The target is a LytTR family transcriptional regulator from Arachidicoccus sp. B3-10.

Target sequence: MEKIYFSEIRVLKAAENYVTLILEDRQLFGHITMQQILSQLLADDFIQTHKSFIVSIKDIEYVNTNSIGIKNMEIPIGKTFKTALKDKLRKKK

Starting minibinder: HHNYLYVPGISEGIKSGEEFLKFVREVIKDQERYGLKKADNLERALEELREVARRLADAPESERELIRQGIAEWEELIRRVRAAEQ

Predicted starting complex, target first:
Amino acid sequence: MEKIYFSEIRVLKAAENYVTLILEDRQLFGHITMQQILSQLLADDFIQTHKSFIVSIKDIEYVNTNSIGIKNMEIPIGKTFKTALKDKLRKKK
Amino acid sequence: HHNYLYVPGISEGIKSGEEFLKFVREVIKDQERYGLKKADNLERALEELREVARRLADAPESERELIRQGIAEWEELIRRVRAAEQ
Repeated sequence: MEKIYFSEIRVLKAAENYVTLILEDRQLFGHITMQQILSQLLADDFIQTHKSFIVSIKDIEYVNTNSIGIKNMEIPIGKTFKTALKDKLRKKK
Repeated sequence: HHNYLYVPGISEGIKSGEEFLKFVREVIKDQERYGLKKADNLERALEELREVARRLADAPESERELIRQGIAEWEELIRRVRAAEQ
């Protein structure tokens, strides 16, 4: 069991039975579900880009048609997530 | 006041050889599709997987065989990811 601050998290990648947490300087595997993560993330600081990906908004460097650039990573945007993503990024606090 | 997430480790969530091998194969499939994993992090996770293996050392041979297979597949995953990092 490890305590991970939201400010450390760049990308969350969910699979069926685990999540990969990609932090600023390391990665780890969590035995936790996307639903459990979403129930704990109350932040205007994160956005889901794909059924399996949540990203930290502050770490987004560029946005393409079907992907988002975060540091050295290219994260996919799911078709059904494009409208909500566009709206949230435009109305950034 | 809660600006954090509590994350259970992998060793906390795997209770059988079947779950063990399923986890390993899902990680392999995920890496093949997205390619976001780092070899050093896979090596650190291997210690958690070996802890599971130790916890299940007295399980039936069918369970222990699945665990040995999972360990071997994870070690091959590390080799492949490390080679790609060169």

All structures and outcomes here are computed predictions, judged at the interface, rather than measurements.

What happens on mutating glutamate 26 to tyrosine in the binder's first helix? The candidate ranks about level with the starting design, which remains the parent. Glu26 lies against the target's Tyr18, close to the like charge of Glu16. Tyrosine removes that pairing, hydrogen-bonds to the target's Lys13 and touches Ala15, but binder positions 26 and 27 both lose contact with Tyr18. The gains and losses may cancel.

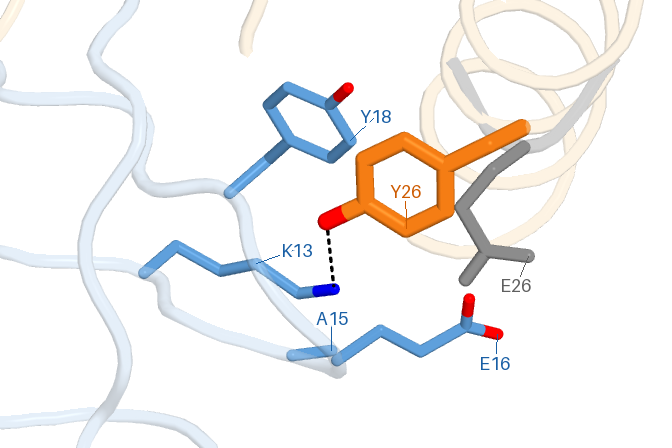
Glutamate 26 to tyrosine, with the old side chain gray, the new one orange, and target Lys13, Ala15, Glu16 and Tyr18 blue. In every panel, a dashed line is a polar contact in that particular model; only those that persist from model to model count as bonds in the text.

How does phenylalanine 23 to tyrosine, in the same helix, fare? It ranks worse and is dropped. Phe23 rests on the target's Tyr18 and Phe29, whereas tyrosine keeps only Tyr18. The binder's Val27 and Trp74 also lose Phe29, although its Asn41 gains it. The added hydroxyl probably fits poorly in this hydrophobic cluster.

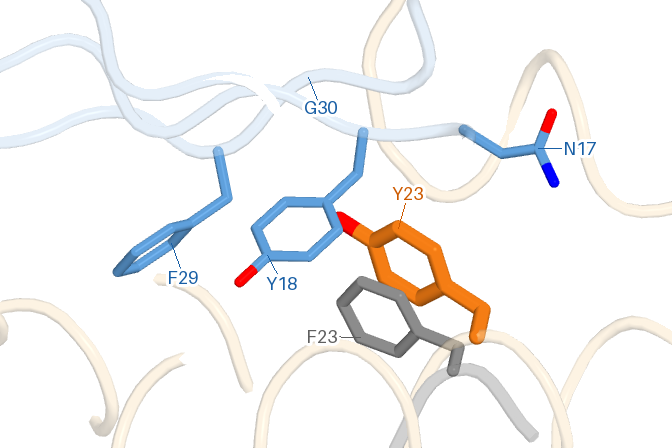
Phenylalanine 23 to tyrosine, beside target Tyr18 and Phe29.

What about tyrosine 4 to valine, in the binder's strand? The mutation is predicted to be tolerated, with no gain, so the parent stays. Valine, a good strand former, meets the target's Lys3 and Tyr5 just as tyrosine does, suggesting that a ring is unnecessary here.

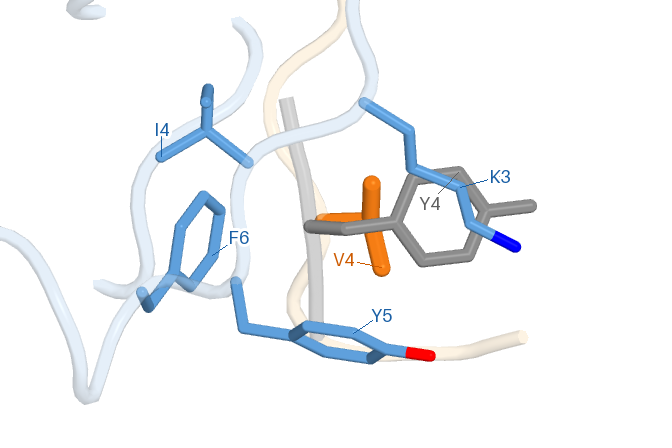
Tyrosine 4 to valine, beside target Lys3 and Tyr5.

What comes of pairing glycine 9 to threonine, in the loop after the strand, with phenylalanine 23 to tryptophan? This candidate ranks better and becomes the parent. Gly9 only grazes the target's Met1 and His31, while threonine reaches Glu2. Tryptophan holds both Tyr18 and Phe29 of the target with a broader ring system, and the binder's Ile10 adds contacts with Tyr18 and Gly30. Fuller packing around the aromatic pair may be the reason, but neither mutation is tested alone.

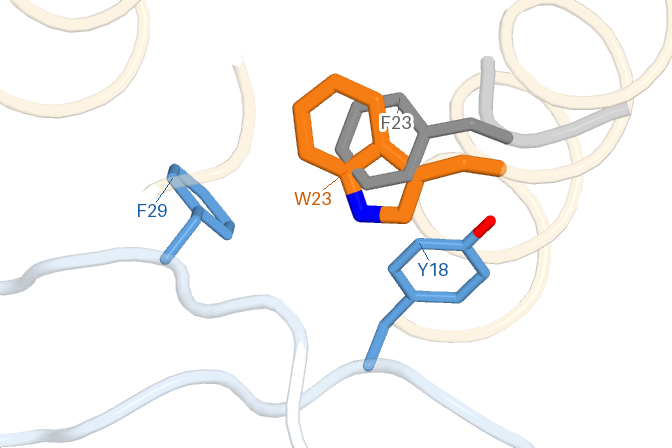
Phenylalanine 23 to tryptophan, with target Tyr18 and Phe29.

How do two loop mutations, asparagine 3 to lysine and isoleucine 10 to valine, compare with this parent? Together they are predicted to impair binding, and neither is kept. Position 3 retains its backbone hydrogen bond to the target's Phe6. Valine gains a backbone bond to the target's Phe29 but, being shorter, loses Tyr18, and the binder's Val7 and Pro8 shed packing against Gly30 and His31. Thinner packing may be responsible, though the lysine could contribute.

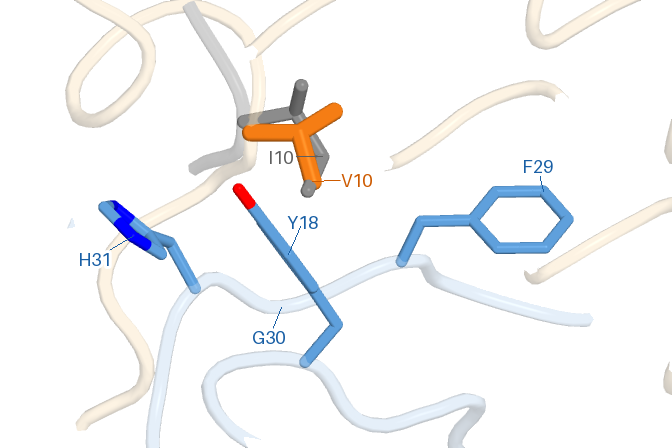
Isoleucine 10 to valine, with target Tyr18, Phe29, Gly30 and His31.

What follows from isoleucine 10 to alanine together with leucine 42 to valine, in the second helix? The candidate ranks far worse and is discarded. Alanine still touches the target's Tyr18 and Phe29 and adds a backbone bond to the latter, but loses Gly30. Leu42 leans on Phe29, while valine makes no lasting target contact. Trimming two hydrophobic side chains around one ring plausibly leaves it poorly enclosed, although their shares of the loss are unknown.

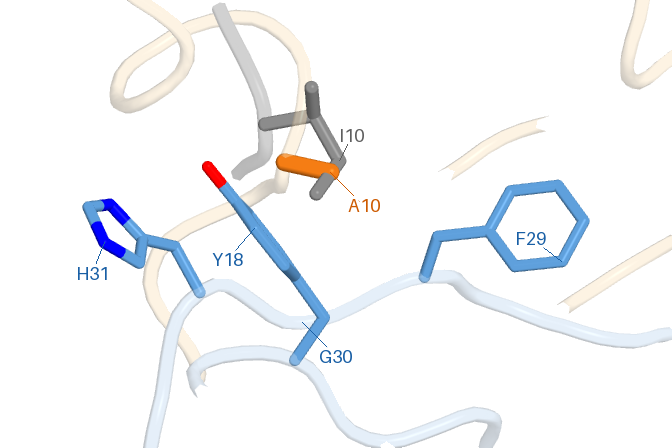
Isoleucine 10 to alanine, with target Tyr18, Phe29 and Gly30.

What does lysine 37 to leucine do, in the loop between the first two helices? It is predicted to improve binding and is carried forward. Lysine lies against the target's Thr20 and Phe29; leucine keeps only Phe29, but a nonpolar side chain may suit that ring better than a charged one. Elsewhere, the binder's Glu19 gains the target's Tyr18, its Tyr34 trades Lys13 for Pro76, and its Thr9 slips away from Glu2.

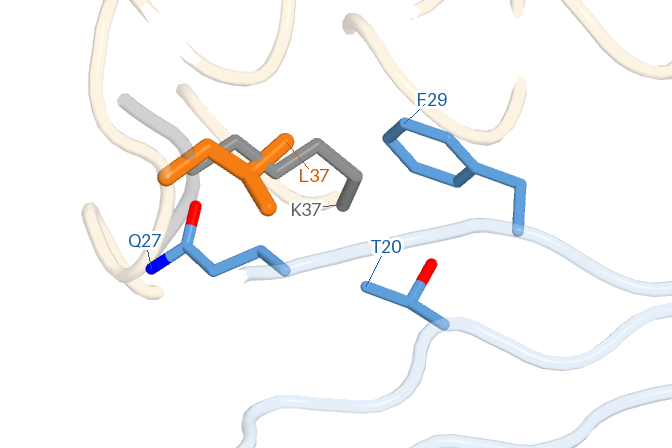
Lysine 37 to leucine, near target Thr20, Gln27 and Phe29.

Where does a candidate with tyrosine 4 to histidine and lysine 38 to asparagine rank? About level with the parent, which stays. In the strand, histidine preserves the contacts with the target's Lys3 and Tyr5. In the loop, Asn38 gives up the packing and backbone hydrogen bond that lysine makes with the target's Gln27, and the binder's Leu36 loses its bond to Gln27 too. These links appear dispensable, or are offset by gains such as a backbone bond from binder Ile10 to target Phe29.

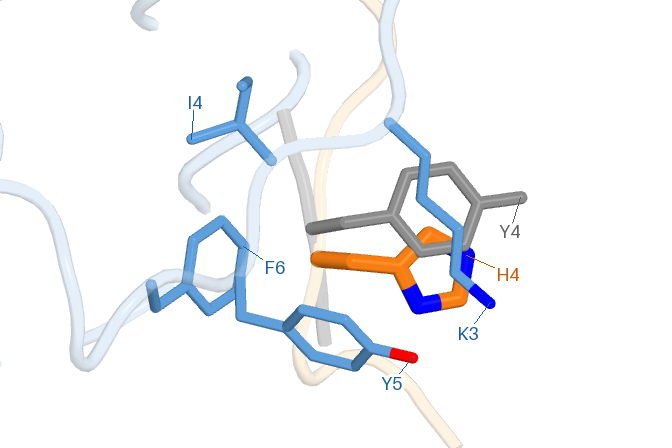
Tyrosine 4 to histidine, beside target Lys3 and Tyr5.

What is the effect of valine 7 to glycine, in the strand, with glutamate 12 to arginine, in the following loop? The pair is predicted to be damaging and is not kept. Glycine retains the backbone bond to the target's Glu2 but has no side chain to set against Leu21 and Gly30. Arginine exchanges a hydrogen bond to the backbone of the target's Met1 for a salt bridge with Glu2. Lost packing and a floppier strand may outweigh that bridge, but the effects are not separated.

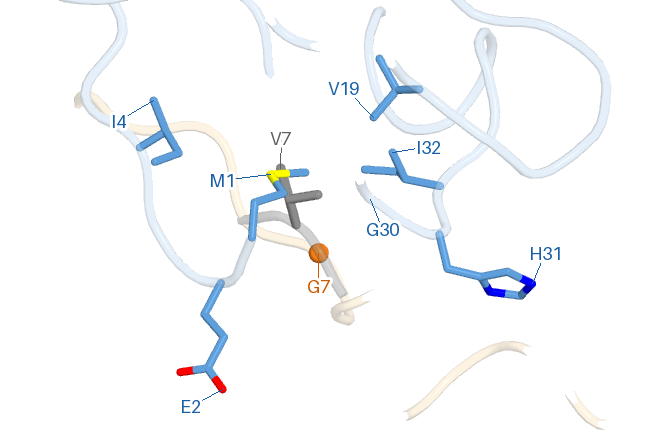
Valine 7 to glycine, with target Glu2, Ile4 and Gly30.

What if threonine 9 to glycine is combined with leucine 37 to valine? The ranking hardly moves, and the parent is retained. Either residue at position 9 merely brushes the target. Valine keeps the target's Phe29 and adds Gln27, so a smaller hydrophobic residue seems adequate at 37. The result hints that Thr9 contributes little, without isolating it.

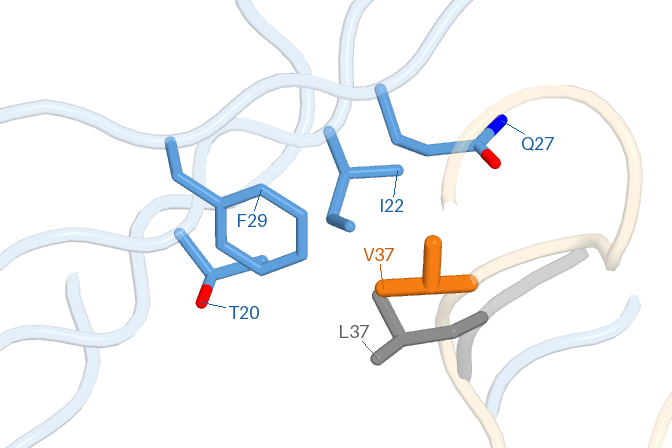
Leucine 37 to valine, near target Gln27 and Phe29.

How does the binder respond to leucine 36 to arginine, in the loop after the first helix? It ranks far worse, so leucine stays. Leu36 nestles among the target's Ile22, Phe53, Met73 and Ile75. Arginine keeps the backbone hydrogen bond to the target's Gln27, but of that hydrophobic group it touches only Met73. The likely cause is that a charged, flexible side chain cannot fill this greasy pocket.

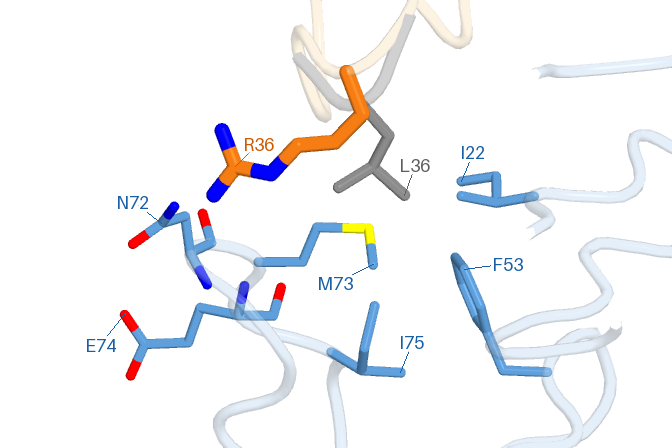
Leucine 36 to arginine, with target Ile22, Phe53, Met73 and Ile75.

What results from leucine 5 to glutamate, in the strand, plus glutamate 26 to proline? They are predicted to impair binding severely and are dropped. Glu5 keeps the backbone bond to the target's Ile4 and touches Phe6, but loses leucine's contacts with Ile9, Ile37 and Gln40. Glu26 only skims the target's Lys13 in this parent, and proline has no stable contact. A charge in a hydrophobic site and a proline that can distort the first helix could each be costly.

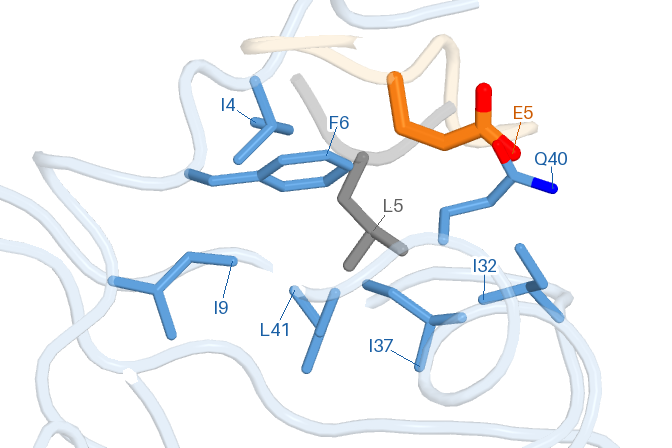
Leucine 5 to glutamate, with target Ile4, Phe6, Ile9, Ile37 and Gln40.

Do histidine 1 to isoleucine and asparagine 3 to aspartate, at the binder's N-terminus, alter the ranking? Scarcely: they are predicted to be tolerated, and the parent stands. Neither residue at position 1 settles on the target. Aspartate adds a contact with the target's Tyr5 and keeps the bond to Phe6, which runs between backbones and so asks little of the side chain.

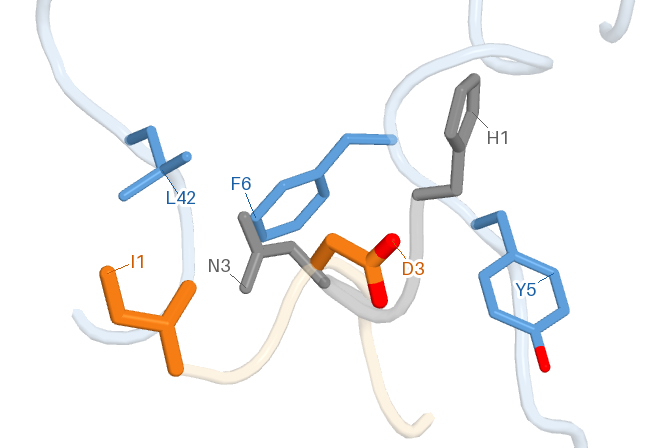
Asparagine 3 to aspartate and histidine 1 to isoleucine, with target Tyr5, Phe6 and Leu42.

How does leucine 5 to asparagine fare by itself? It ranks worse and is set aside. Asparagine maintains strand pairing with the target's Ile4, touches Phe6 and hydrogen-bonds to Gln40, but loses Ile9 and Ile37. The binder's Tyr6 also loses its backbone bond to Gln40. As with glutamate, a polar group seems a poor substitute for leucine against these isoleucines.

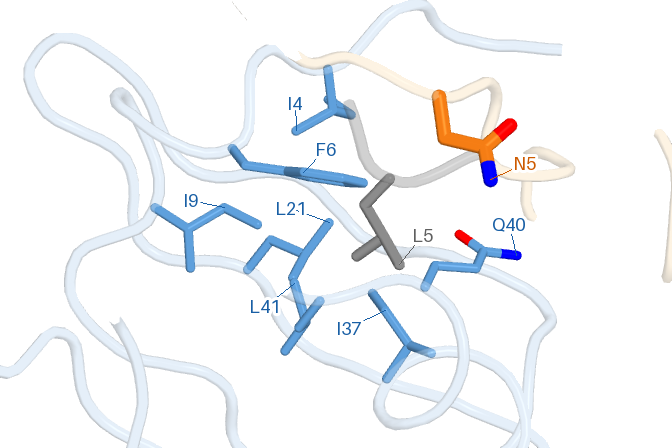
Leucine 5 to asparagine, with target Phe6, Ile9, Ile37 and Gln40.

What about glutamate 19 to leucine, in the first helix? Predicted binding is essentially unchanged, and the parent remains. Glutamate both touches and hydrogen-bonds to the target's Tyr18, which leucine hardly reaches, and the binder's Leu36 loses contact with the target's Ile22. The hydrogen bond apparently adds little, perhaps because water competes for it.

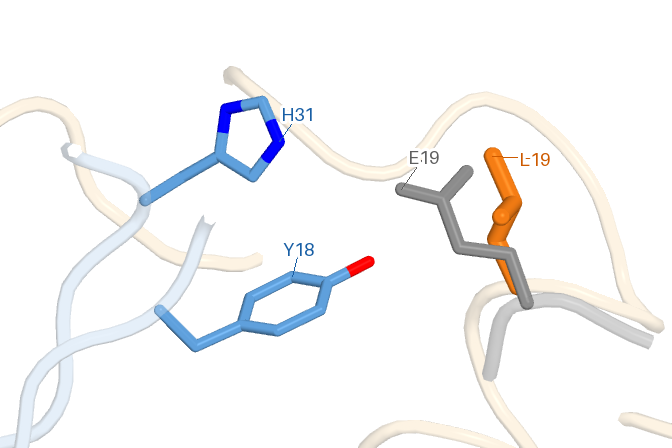
Glutamate 19 to leucine, near target Tyr18 and His31.

What does the loop mutation lysine 38 to tyrosine do? It is predicted to be damaging and is not adopted. Tyrosine loses lysine's packing and backbone bond with the target's Gln27. The binder's Leu36 also loses its bond to Gln27, and its Asp30 no longer rests on the target's Lys13. Since the tolerated Asn38 candidate loses the same Gln27 links, those alone do not explain this outcome.

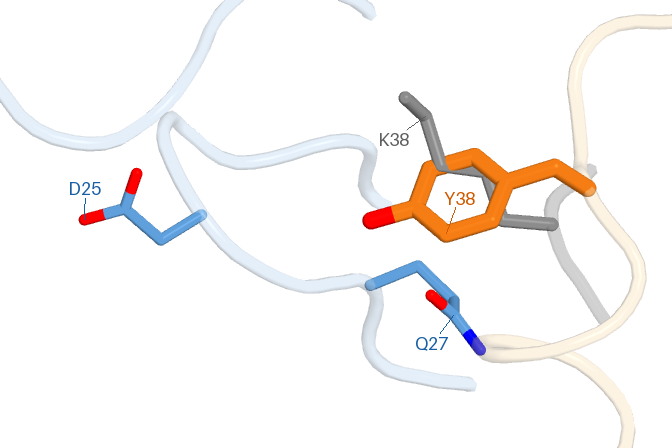
Lysine 38 to tyrosine, near target Asp25 and Gln27.

The best design carries glycine 9 to threonine, phenylalanine 23 to tryptophan and lysine 37 to leucine. It ranks far better than the start, and its interface is predicted with confidence.

Final sequence: HHNYLYVPTISEGIKSGEEFLKWVREVIKDQERYGLLKADNLERALEELREVARRLADAPESERELIRQGIAEWEELIRRVRAAEQ

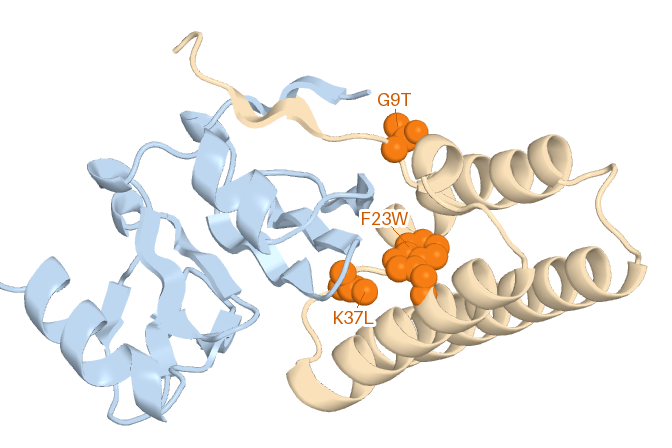
The final complex, with the target pale blue, the binder pale orange and the side chains that differ from the start as orange spheres.

Against this target, the predictions favor backbone pairing supported by hydrophobic packing. Binder residues 3, 5 and 7 pair with the target's Phe6, Ile4 and Glu2, with leucine preferred at 5 and probably a nonpolar side chain such as valine at 7. Leu36 fills the pocket formed by the target's Ile22, Phe53, Met73 and Ile75. Around the target's Tyr18 and Phe29, the favored arrangement is tryptophan at 23, an aliphatic residue at 37, and full-sized Ile10 and Leu42, though the evidence for Trp23, Ile10 and Leu42 comes from paired mutations.

Binder positions 1, 4, 9 and 19 look permissive, and aspartate at 3 and tyrosine at 26 are tolerated. The predictions disfavor polar residues at 5, arginine at 36 and tyrosine at 23 or 38, along with the combinations that shrink 7, 10 or 42 or put proline at 26. New hydrogen bonds or salt bridges do not rescue the candidates that give up packing at these hydrophobic anchors.